# Substitutions in a minibinder against an Actinomycetes cupin

The target was a cupin domain-containing protein from Actinomycetes.

Target sequence: MQSLVSMSFAEPTEIREFPHGRLELFDLHGSAVGRFVLEPGWHWSRDVAPLAGTETCQQRHVAYLVSGNLHVSMNDGAYGVVKSGEVIHIEPGHDAWTVGEETVTVLDFADVATYAVDSAALRAAR

Starting binder sequence: NSSSSSSSRRNRNGRYRVFEPGNTRAERRARRIIRLGNRIVRRIFRIARVLERMKKRAEQSGDKALAARLQAIIERLNRLADRIARLFYKLAQQ

Structure prediction before any mutation:
């Protein structure tokens, strides 16, 4: 195993598209860093829920909001708008939508390889 | 005088903002408003998904007029859901 690798954000390993946005995945030695690009009008429960097979997002996020404003509501009742320049921690069990007319770009370091792909497959494999 | 909602506050050390549910009357009201908005919006999205499946079948059968009508309804539902989400967020902030 190589002890040091790097990647450019210009060259994602995989692009996972959904309505009003995409996730660009960067496979770094089995950990997946992600860049979300979420257009105005994006809403997780519309655009991603059908792919994920869940009512709310069950992915943990540890991320940096590069641009835009993102509304997040947690299943436990916490909610708010995260703004560009903030580092955020979001537990599983949430919904989210882009605020305003600026594209939301998020860099996510919480190993997001299975975002929007595996919930139905994971349930089936049990 | 700022917001009576439970959107966020700093912890005691001021190192990070906490978006935890509070338990004041105003914070409970804000949570109910957000939950209600989420339920309404998700119901609208479920309806739109049914229409999307119907639109896809119409496209596969060559019924372009039906597909176009369904697309227009889907777009109106999505706009309504967006307006509801924004409205309920604003209401929770009052």
């Amino acid at each position: 195993m190589q002890s040091l690798v790097s990647m450019s954000f210009a060259e994602p390993t995989e692009i996972r598209e959904f309505p009003h946005g995409r996730l660009e995945l960067f496979d770094l030695h089995g950990s997946a860093v992600g860049r979300f690009v979420l257009e105005p009008g994006w809403h997780w429960s519309r655009d991603v829920a059908p792919l994920a097979g869940t009512e709310t997002c069950q992915q943990r996020h540890v991320a940096y909001l590069v641009s835009g404003n993102l509304h997040v509501s947690m299943n436990d009742g916490a909610y708010g708008v995260v703004k560009s320049g903030e580092v955020i921690h979001i537990e599983p069990g949430h919904d989210a939508w882009t605020v305003g007319e600026e594209t939301v770009t998020v860099l996510d370091f919480a190993d997001v390889a299975t975002y929007a792909v595996d919930s139905a497959a994971l349930r089936a494999a049990r | 005088n700022s917001s009576s909602s439970s959107s966020s506050r700093r912890n005691r050390n001021g190192r990070y903002r906490v978006f935890e549910p509070g338990n004041t009357r105003a914070e409970r009201r804000a949570r109910r408003i957000i939950r209600l908005g989420n339920r309404i919006v998700r119901r609208i999205f479920r309806i739109a998904r049914v229409l999307e499946r119907m639109k896809k079948r119409a496209e596969q059968s060559g019924d372009k007029a039906l597909a176009a009508r369904l697309q227009a309804i889907i777009e109106r539902l999505n706009r309504l859901a967006d307006r509801i989400a924004r409205l309920f967020y604003k209401l929770a902030q009052q």

All structures and binding outcomes here are computed predictions, with no measurements behind them.

## Trial 1: Ser7Phe, Arg31Gln, Arg49Ser, Arg86Glu

In the binder, loop residue Ser7 grazed the target's Tyr79 and Gly80. On helix 1, Arg31 touched Gly77, while Arg49 hydrogen-bonded to the Ser45 backbone and leaned on Pro50. On helix 2, Arg86 lay against Trp97.

The variant's engagement with the target likely faded sharply, and the starting design remained the incumbent. No reliable binding arrangement emerged. Removing three arginines may have cost both reach and positive charge, but no single substitution could be blamed.

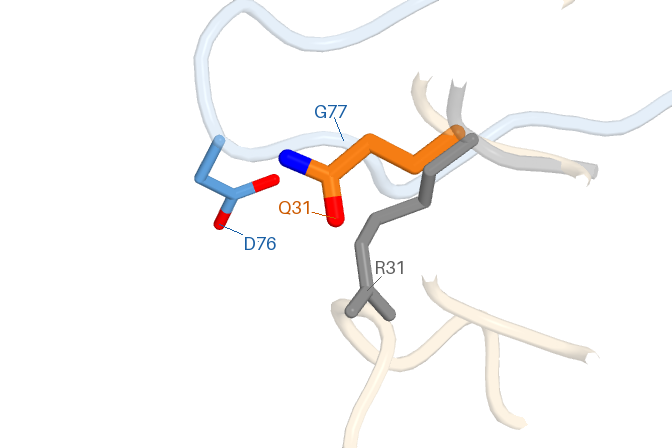
Arg31Gln near target Asp76 and Gly77, with the old side chain gray, the new one orange and target residues blue. Here and below, any dashes link polar atoms that lie close in one sampled model; the text counts only contacts that most of the models share.

## Trial 2: Arg17Leu, Val41Ser, Arg86Trp, Ala92Ile

The binder's loop residue Arg17 formed a salt bridge with target Glu86, and Val41 on helix 1 brushed His43. On helix 2, Arg86 contacted Trp97 and Ala92 contacted Tyr79.

The predicted outcome was a greatly destabilized complex, so the incumbent stayed. The variant could not be placed with confidence. Leucine cannot form a salt bridge, and the bulkier helix 2 residues may have crowded the target's aromatic rings.

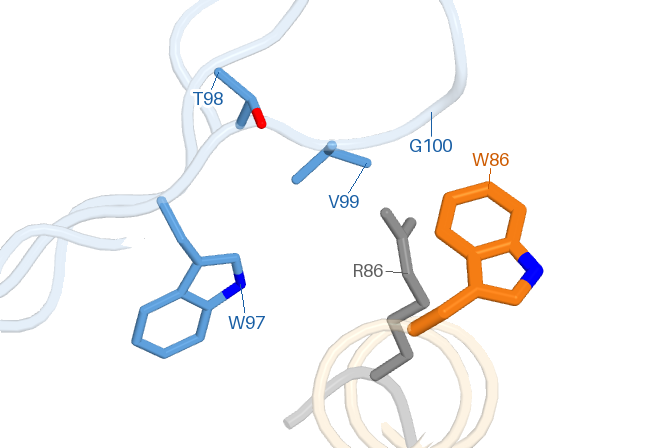
Arg86Trp beside target Trp97, Thr98, Val99 and Gly100.

## Trial 3: Arg49Met

Binder Arg49 reached a helical part of the target, hydrogen-bonding to the Ser45 backbone and resting on Pro50.

In a word, predicted binding was worse, and the substitution was dropped. Methionine kept the Pro50 contact but lost the hydrogen bond, and binder Pro21 left target Ala78. Arginine's polar tip probably supplied something that a long, nonpolar chain could not.

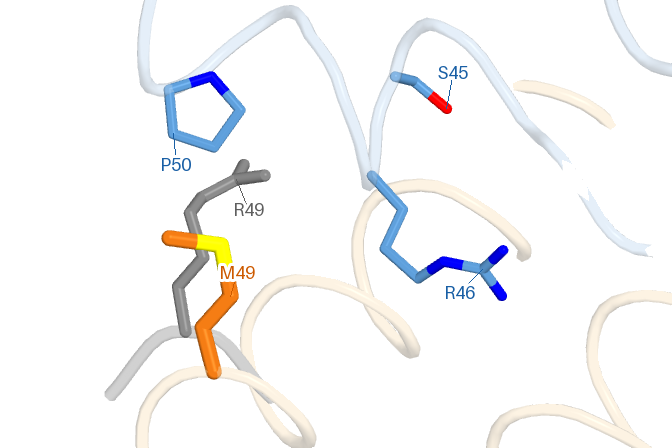
Arg49Met beside target Ser45, Arg46 and Pro50.

## Trial 4: Ser6Gly, Glu20Asn, Arg25Ala, Tyr89Phe

The binder's loop residues Ser6 and Glu20 grazed target Tyr79 and Ala78, respectively, while Arg25 on helix 1 had no lasting contact. Tyr89 on helix 2 sat against the strand residues His71, Tyr79, Val81 and Trp97.

Our model estimated that these substitutions boosted binding, and all four passed into the new incumbent. Asn20 settled against Tyr79, Gly6 and Ala25 made no stable contact, and Phe89 kept its predecessor's partners except Trp97.

Along binder helix 1, Arg31 gained a salt bridge to Asp76, Arg35 also reached Asp76, and Ile34 met Gly77. The Pro21–Ala78, Ala30–Tyr79 and Arg42–Asp95 contacts (binder first) disappeared. Shedding a negative charge near Asp76 and a hydroxyl at a largely hydrophobic patch may both have helped, though neither was isolated.

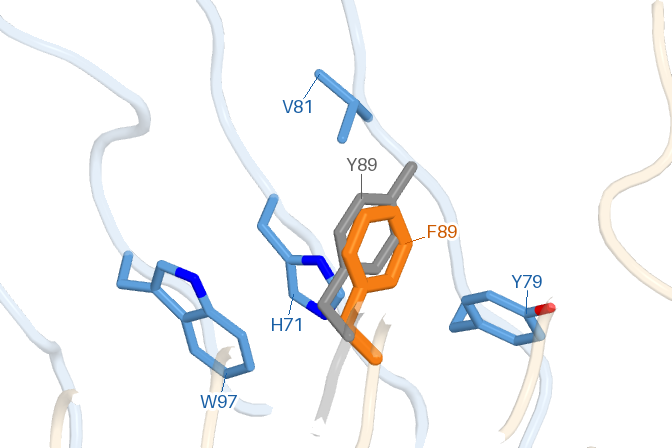
Tyr89Phe among target His71, Tyr79, Val81 and Trp97.

## Trial 5: Ala30Ile

Binder Ala30, on helix 1, made only glancing contact with target Tyr79.

Against the incumbent, the predicted advantage lay heavily with the incumbent itself. Ile30 pressed on Tyr79, and binder Asn20 gained a hydrogen bond to that residue's backbone. However, binder Arg31 lost its Asp76 salt bridge and Asn38 its hydrogen bond to Ser73. The branched side chain probably wedged helix 1 away from those partners.

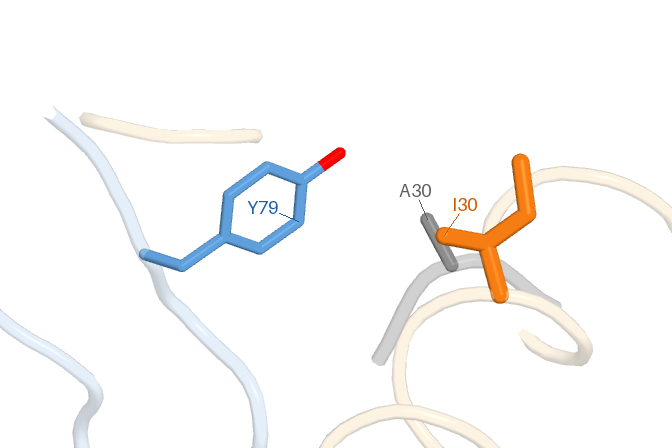
Ala30Ile next to target Tyr79.

## Trial 6: Arg31Glu, Arg42Lys, Phe45Leu, Phe89Ile

Binder Arg31 paired with target Asp76 and touched Gly77, while Arg42, also on helix 1, paired with Glu55 and touched Thr56. Phe45, further along, covered His43, Ser45 and Arg46, and Phe89 covered His71, Tyr79 and Val81.

Engagement likely fell steeply, and the set was discarded. No dependable docked structure was found. Glu31 would face a like charge at Asp76, and both aromatic rings were gone, leaving several plausible causes.

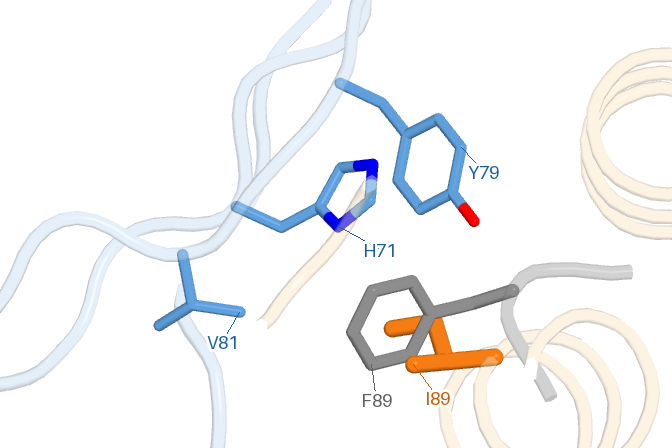
Phe89Ile beside target His71, Tyr79 and Val81.

## Trial 7: Phe19Ala, Ala30Tyr, Arg35Thr, Ala92Leu

The binder's loop residue Phe19 lay across target Tyr79 and Gly80. Ala30 skimmed Tyr79, Ala92 touched it and hydrogen-bonded to it through the binder backbone, and Arg35 hydrogen-bonded to the Asp76 backbone.

The computed outcome was a much less stable complex, leaving the incumbent in place. The variant's position was uncertain. Losing a ring beside Tyr79 while enlarging two other neighbors may have spoiled the fit around it.

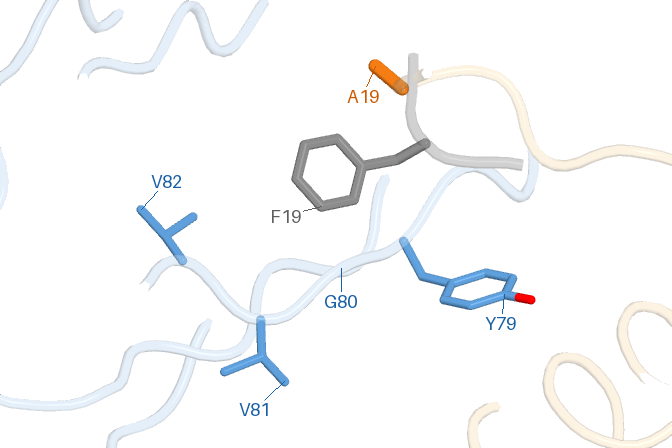
Phe19Ala near target Tyr79, Gly80, Val81 and Val82.

## Trial 8: Pro21Gln

Pro21, in the binder's loop, had no persistent target contact in the incumbent.

The one-word prediction was neutral, and proline was retained. Gln21 reached target Ala78, while binder Arg31 lost its Asp76 salt bridge. Either these changes offset each other or neither mattered much alone.

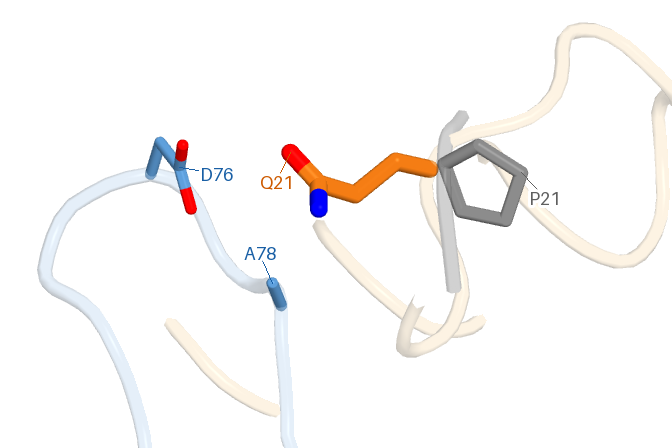
Pro21Gln near target Asp76 and Ala78.

## Trial 9: Phe19Glu, Arg31Lys, Asn78Tyr, Ala85Leu

Binder Phe19 rested on target Tyr79 and Gly80, and Arg31 engaged Asp76 and Gly77. On helix 2, Asn78 brushed the target's Arg46 and Ala85 sat against Trp97.

Our model estimated greatly diminished binding, so none was kept. It gave no trustworthy placement. Glutamate would be a poor substitute for a ring lying on a strand, and leucine may have crowded Trp97, but their effects could not be separated.

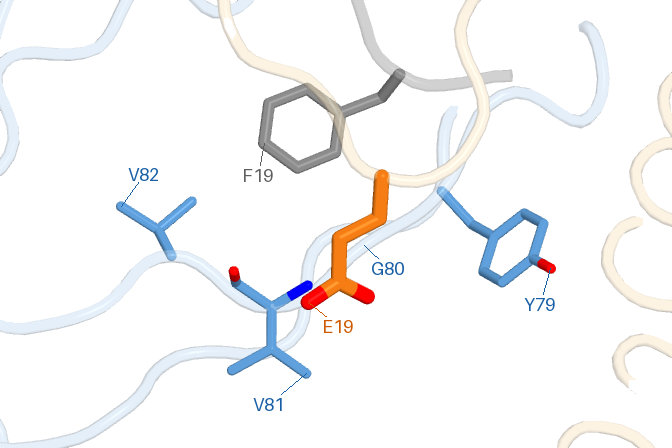
Phe19Glu near target Tyr79, Gly80, Val81 and Val82, with the variant laid onto the earlier design's pose.

## Trial 10: Arg31Tyr

Binder Arg31 formed a salt bridge with Asp76, in a target loop, and lay against Gly77.

In predicted binding, the incumbent beat the variant by a wide margin. Tyr31 still touched both residues but could not form the ion pair. Since Pro21Gln had lost that bridge at little apparent cost, arginine's flexibility and overall charge probably mattered too.

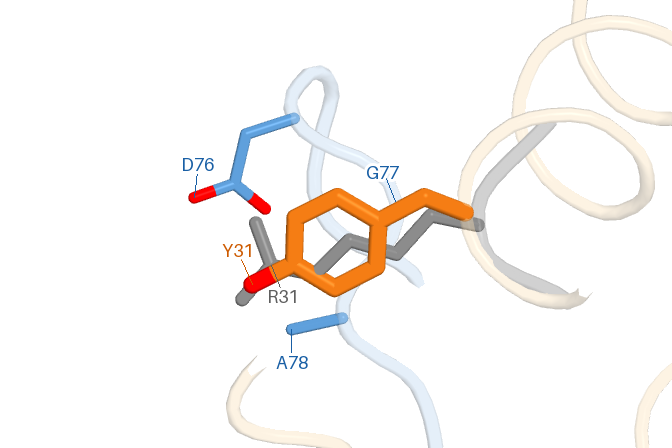
Arg31Tyr beside target Asp76, Gly77 and Ala78.

## Trial 11: Asn11Ser, Asn20Tyr, Arg35Ala, Phe89Tyr

In the binder's loop, Asn11 had no regular partner and Asn20 touched target Tyr79. Arg35 held the Asp76 backbone, and Phe89 contacted His71, Tyr79 and Val81.

Engagement likely faded, and the incumbent stood. Tyr89 kept the same partners, Tyr20 only grazed Ala78, and Ser11 and Ala35 made no lasting contact. Binder Ser7 and Arg17 gained hydrogen bonds to the Tyr79 and Val81 backbones, respectively. Meanwhile, the Arg31–Asp76, Ile34–Gly77 and Arg42–Glu55 contacts (binder first) were lost. A looser hold around Asp76 may have outweighed the gains.

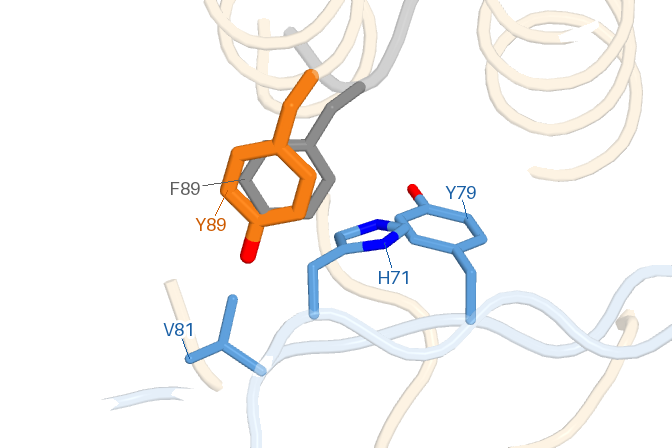
Phe89Tyr beside target His71, Tyr79 and Val81.

## Trial 12: Phe45Ser, Ala85Ile, Phe89Leu, Gln93Ile

Binder Phe45 covered target His43, Ser45 and Arg46. On helix 2, Ala85 met Trp97, Phe89 met His71, Tyr79 and Val81, and Gln93 lightly touched Tyr79.

The modelled outcome was severe destabilization, and nothing was carried forward. No convincing complex formed. As in trial 6, both phenylalanines had been replaced together, suggesting that at least one ring was important.

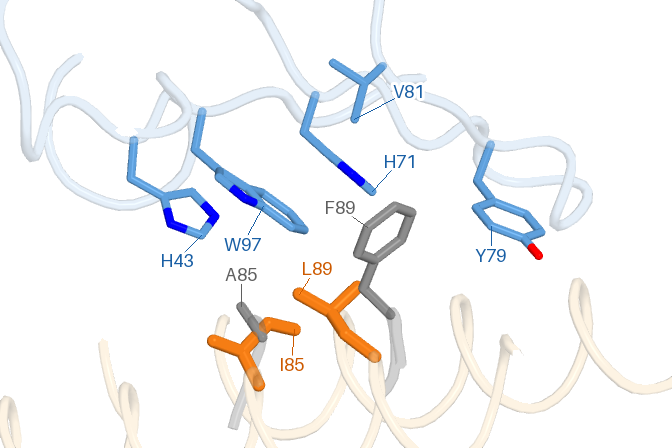
Phe89Leu and Ala85Ile near target His43, His71, Tyr79, Val81 and Trp97, with the variant laid onto the earlier design's pose.

## Trial 13: Asn38Val

Binder Asn38, on helix 1, hydrogen-bonded to Ser73 on a target strand.

Summed up briefly, predicted binding was far worse, and asparagine stayed. Val38 touched Trp97 instead. Binder Ala30 gained contact with Tyr79 and Arg35 with Gly77, while Ile34 left Gly77 and Arg42 left Glu55. Valine cannot hydrogen-bond through its side chain, and the helix apparently shifted without that anchor.

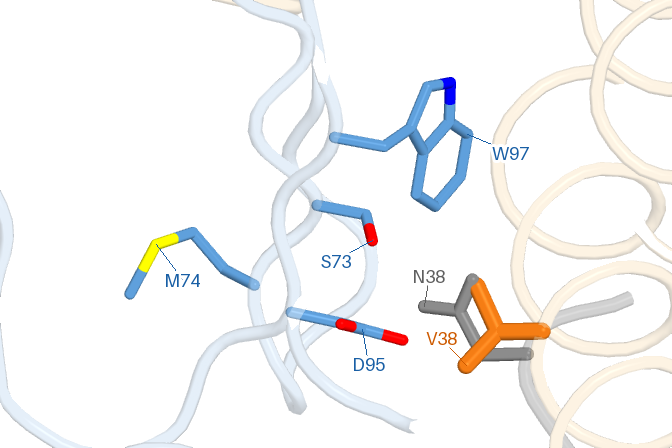
Asn38Val near target Ser73, Met74, Asp95 and Trp97.

## Trial 14: Phe19Asp, Asn20Asp, Arg31Val, Arg49Lys

Binder Phe19 and Asn20 both touched target Tyr79, with Phe19 extending to Gly80. Arg31 engaged Asp76 and Gly77, and Arg49 engaged Ser45 and Pro50.

Our model estimated a large loss of binding, so the incumbent remained. The variant had no well-defined position. Adding two acids and removing Arg31 plausibly made the binder less complementary to the region around Asp76.

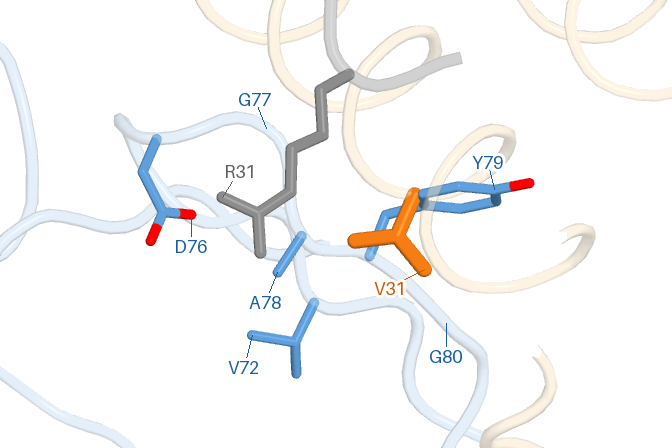
Arg31Val near target Val72 and Asp76 through Gly80, with the variant laid onto the earlier design's pose.

## Trial 15: Asn38Leu

The amide of binder Asn38 supplied the hydrogen bond to target Ser73.

Between variant and incumbent, predicted binding strongly favored the incumbent. Leu38 touched Ser73 and Asp95 without hydrogen-bonding. Binder Arg31 gained a bond to the Asp76 backbone and binder Arg46 reached Glu55, but Arg49 lost its bond to Ser45. Leucine is close to asparagine in size, so the missing polarity was the likelier problem.

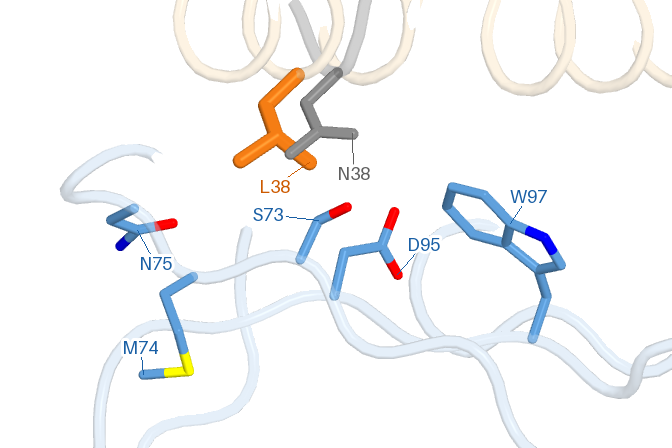
Asn38Leu near target Ser73, Met74, Asn75, Asp95 and Trp97.

## Trial 16: Phe19Leu, Asn38Trp, Asn78Gln, Ala85Ser

Binder Phe19 lay on target Tyr79 and Gly80, Asn38 bonded to Ser73, Asn78 skimmed Arg46, and Ala85 touched Trp97.

Engagement likely weakened greatly, and the set was rejected. Leu19 only brushed Ala78 through Gly80, Gln78 leaned on target Arg46, and Ser85 kept Trp97. Trp38 spread across Thr56, Asn75, His94 and Asp95 but lacked the Ser73 bond. Binder Arg31 gained a bond to the Asp76 backbone, while Arg42 lost Thr56 and Arg49 lost both partners. The large indole may have lifted that end of helix 1, although it was not tested alone.

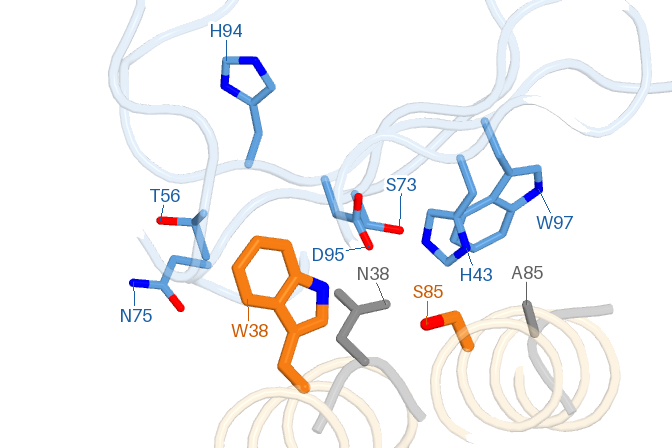
Asn38Trp and Ala85Ser near target His43, Thr56, Ser73, Asn75, His94, Asp95 and Trp97.

## Trial 17: Ala30Gly

The methyl group of binder Ala30 sat on helix 1, where the residue just grazed target Tyr79.

The predicted outcome was a more stable complex, and the variant became the incumbent. Gly30 still only skimmed Tyr79, but neighboring Arg31 gained a hydrogen bond to the Asp76 backbone and a contact with Ala78. Glycine usually costs helix stability, yet here it may have let the helix sit closer, consistent with the opposite result for isoleucine.

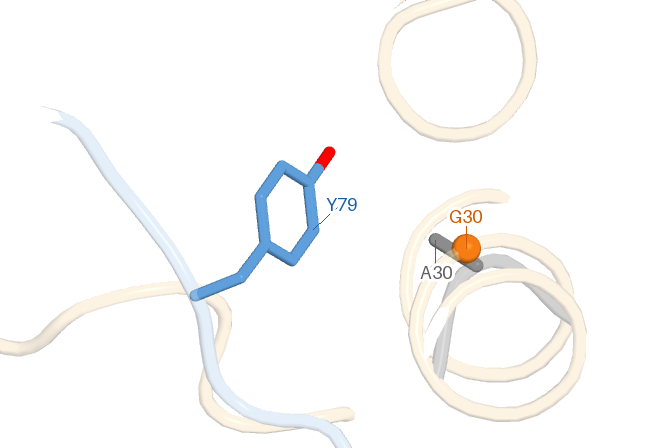
Ala30Gly next to target Tyr79.

## The best design and what the target favors

The best design carried Ser6Gly, Glu20Asn, Arg25Ala, Ala30Gly and Tyr89Phe. Its predicted binding was far better than the start's, with a confidently modelled interface.

Final binder sequence: NSSSSGSSRRNRNGRYRVFNPGNTAAERRGRRIIRLGNRIVRRIFRIARVLERMKKRAEQSGDKALAARLQAIIERLNRLADRIARLFFKLAQQ

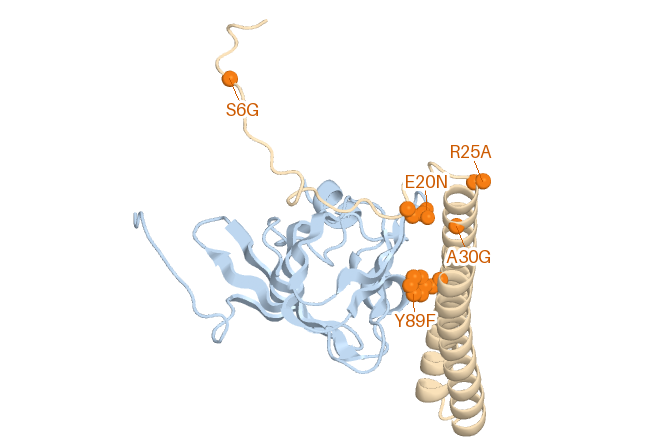
The final complex, with the target pale blue, the binder pale orange and side chains differing from the start as orange spheres.

The predictions favored close packing around target Tyr79, which binder Phe19, Asn20, Ile34, Phe89, Ala92 and Gln93 surrounded. Phe89 also reached His71, Val81 and, in the final design, Trp97, where Ala85 and Arg86 joined it. Binder Phe45 covered target His43, Ser45 and Arg46. Aromatic rings at binder positions 19, 45 and 89 and small residues at 85 and 92 looked worth preserving, though that evidence came only from combined substitutions.

The target's acidic residues were matched by binder arginines: Arg17 at Glu86, Arg31 and Arg35 at Asp76, and Arg42 and Arg46 at Glu55.

Single substitutions gave the firmest guidance. The predictions favored glycine at binder position 30, arginine at 31, asparagine at 38 to bond with Ser73, and arginine at 49 to reach the Ser45 backbone, while position 21 tolerated glutamine. They disfavored bulk at 30 and the replacement of those polar anchors with hydrophobic side chains, even where the replacement still touched the target.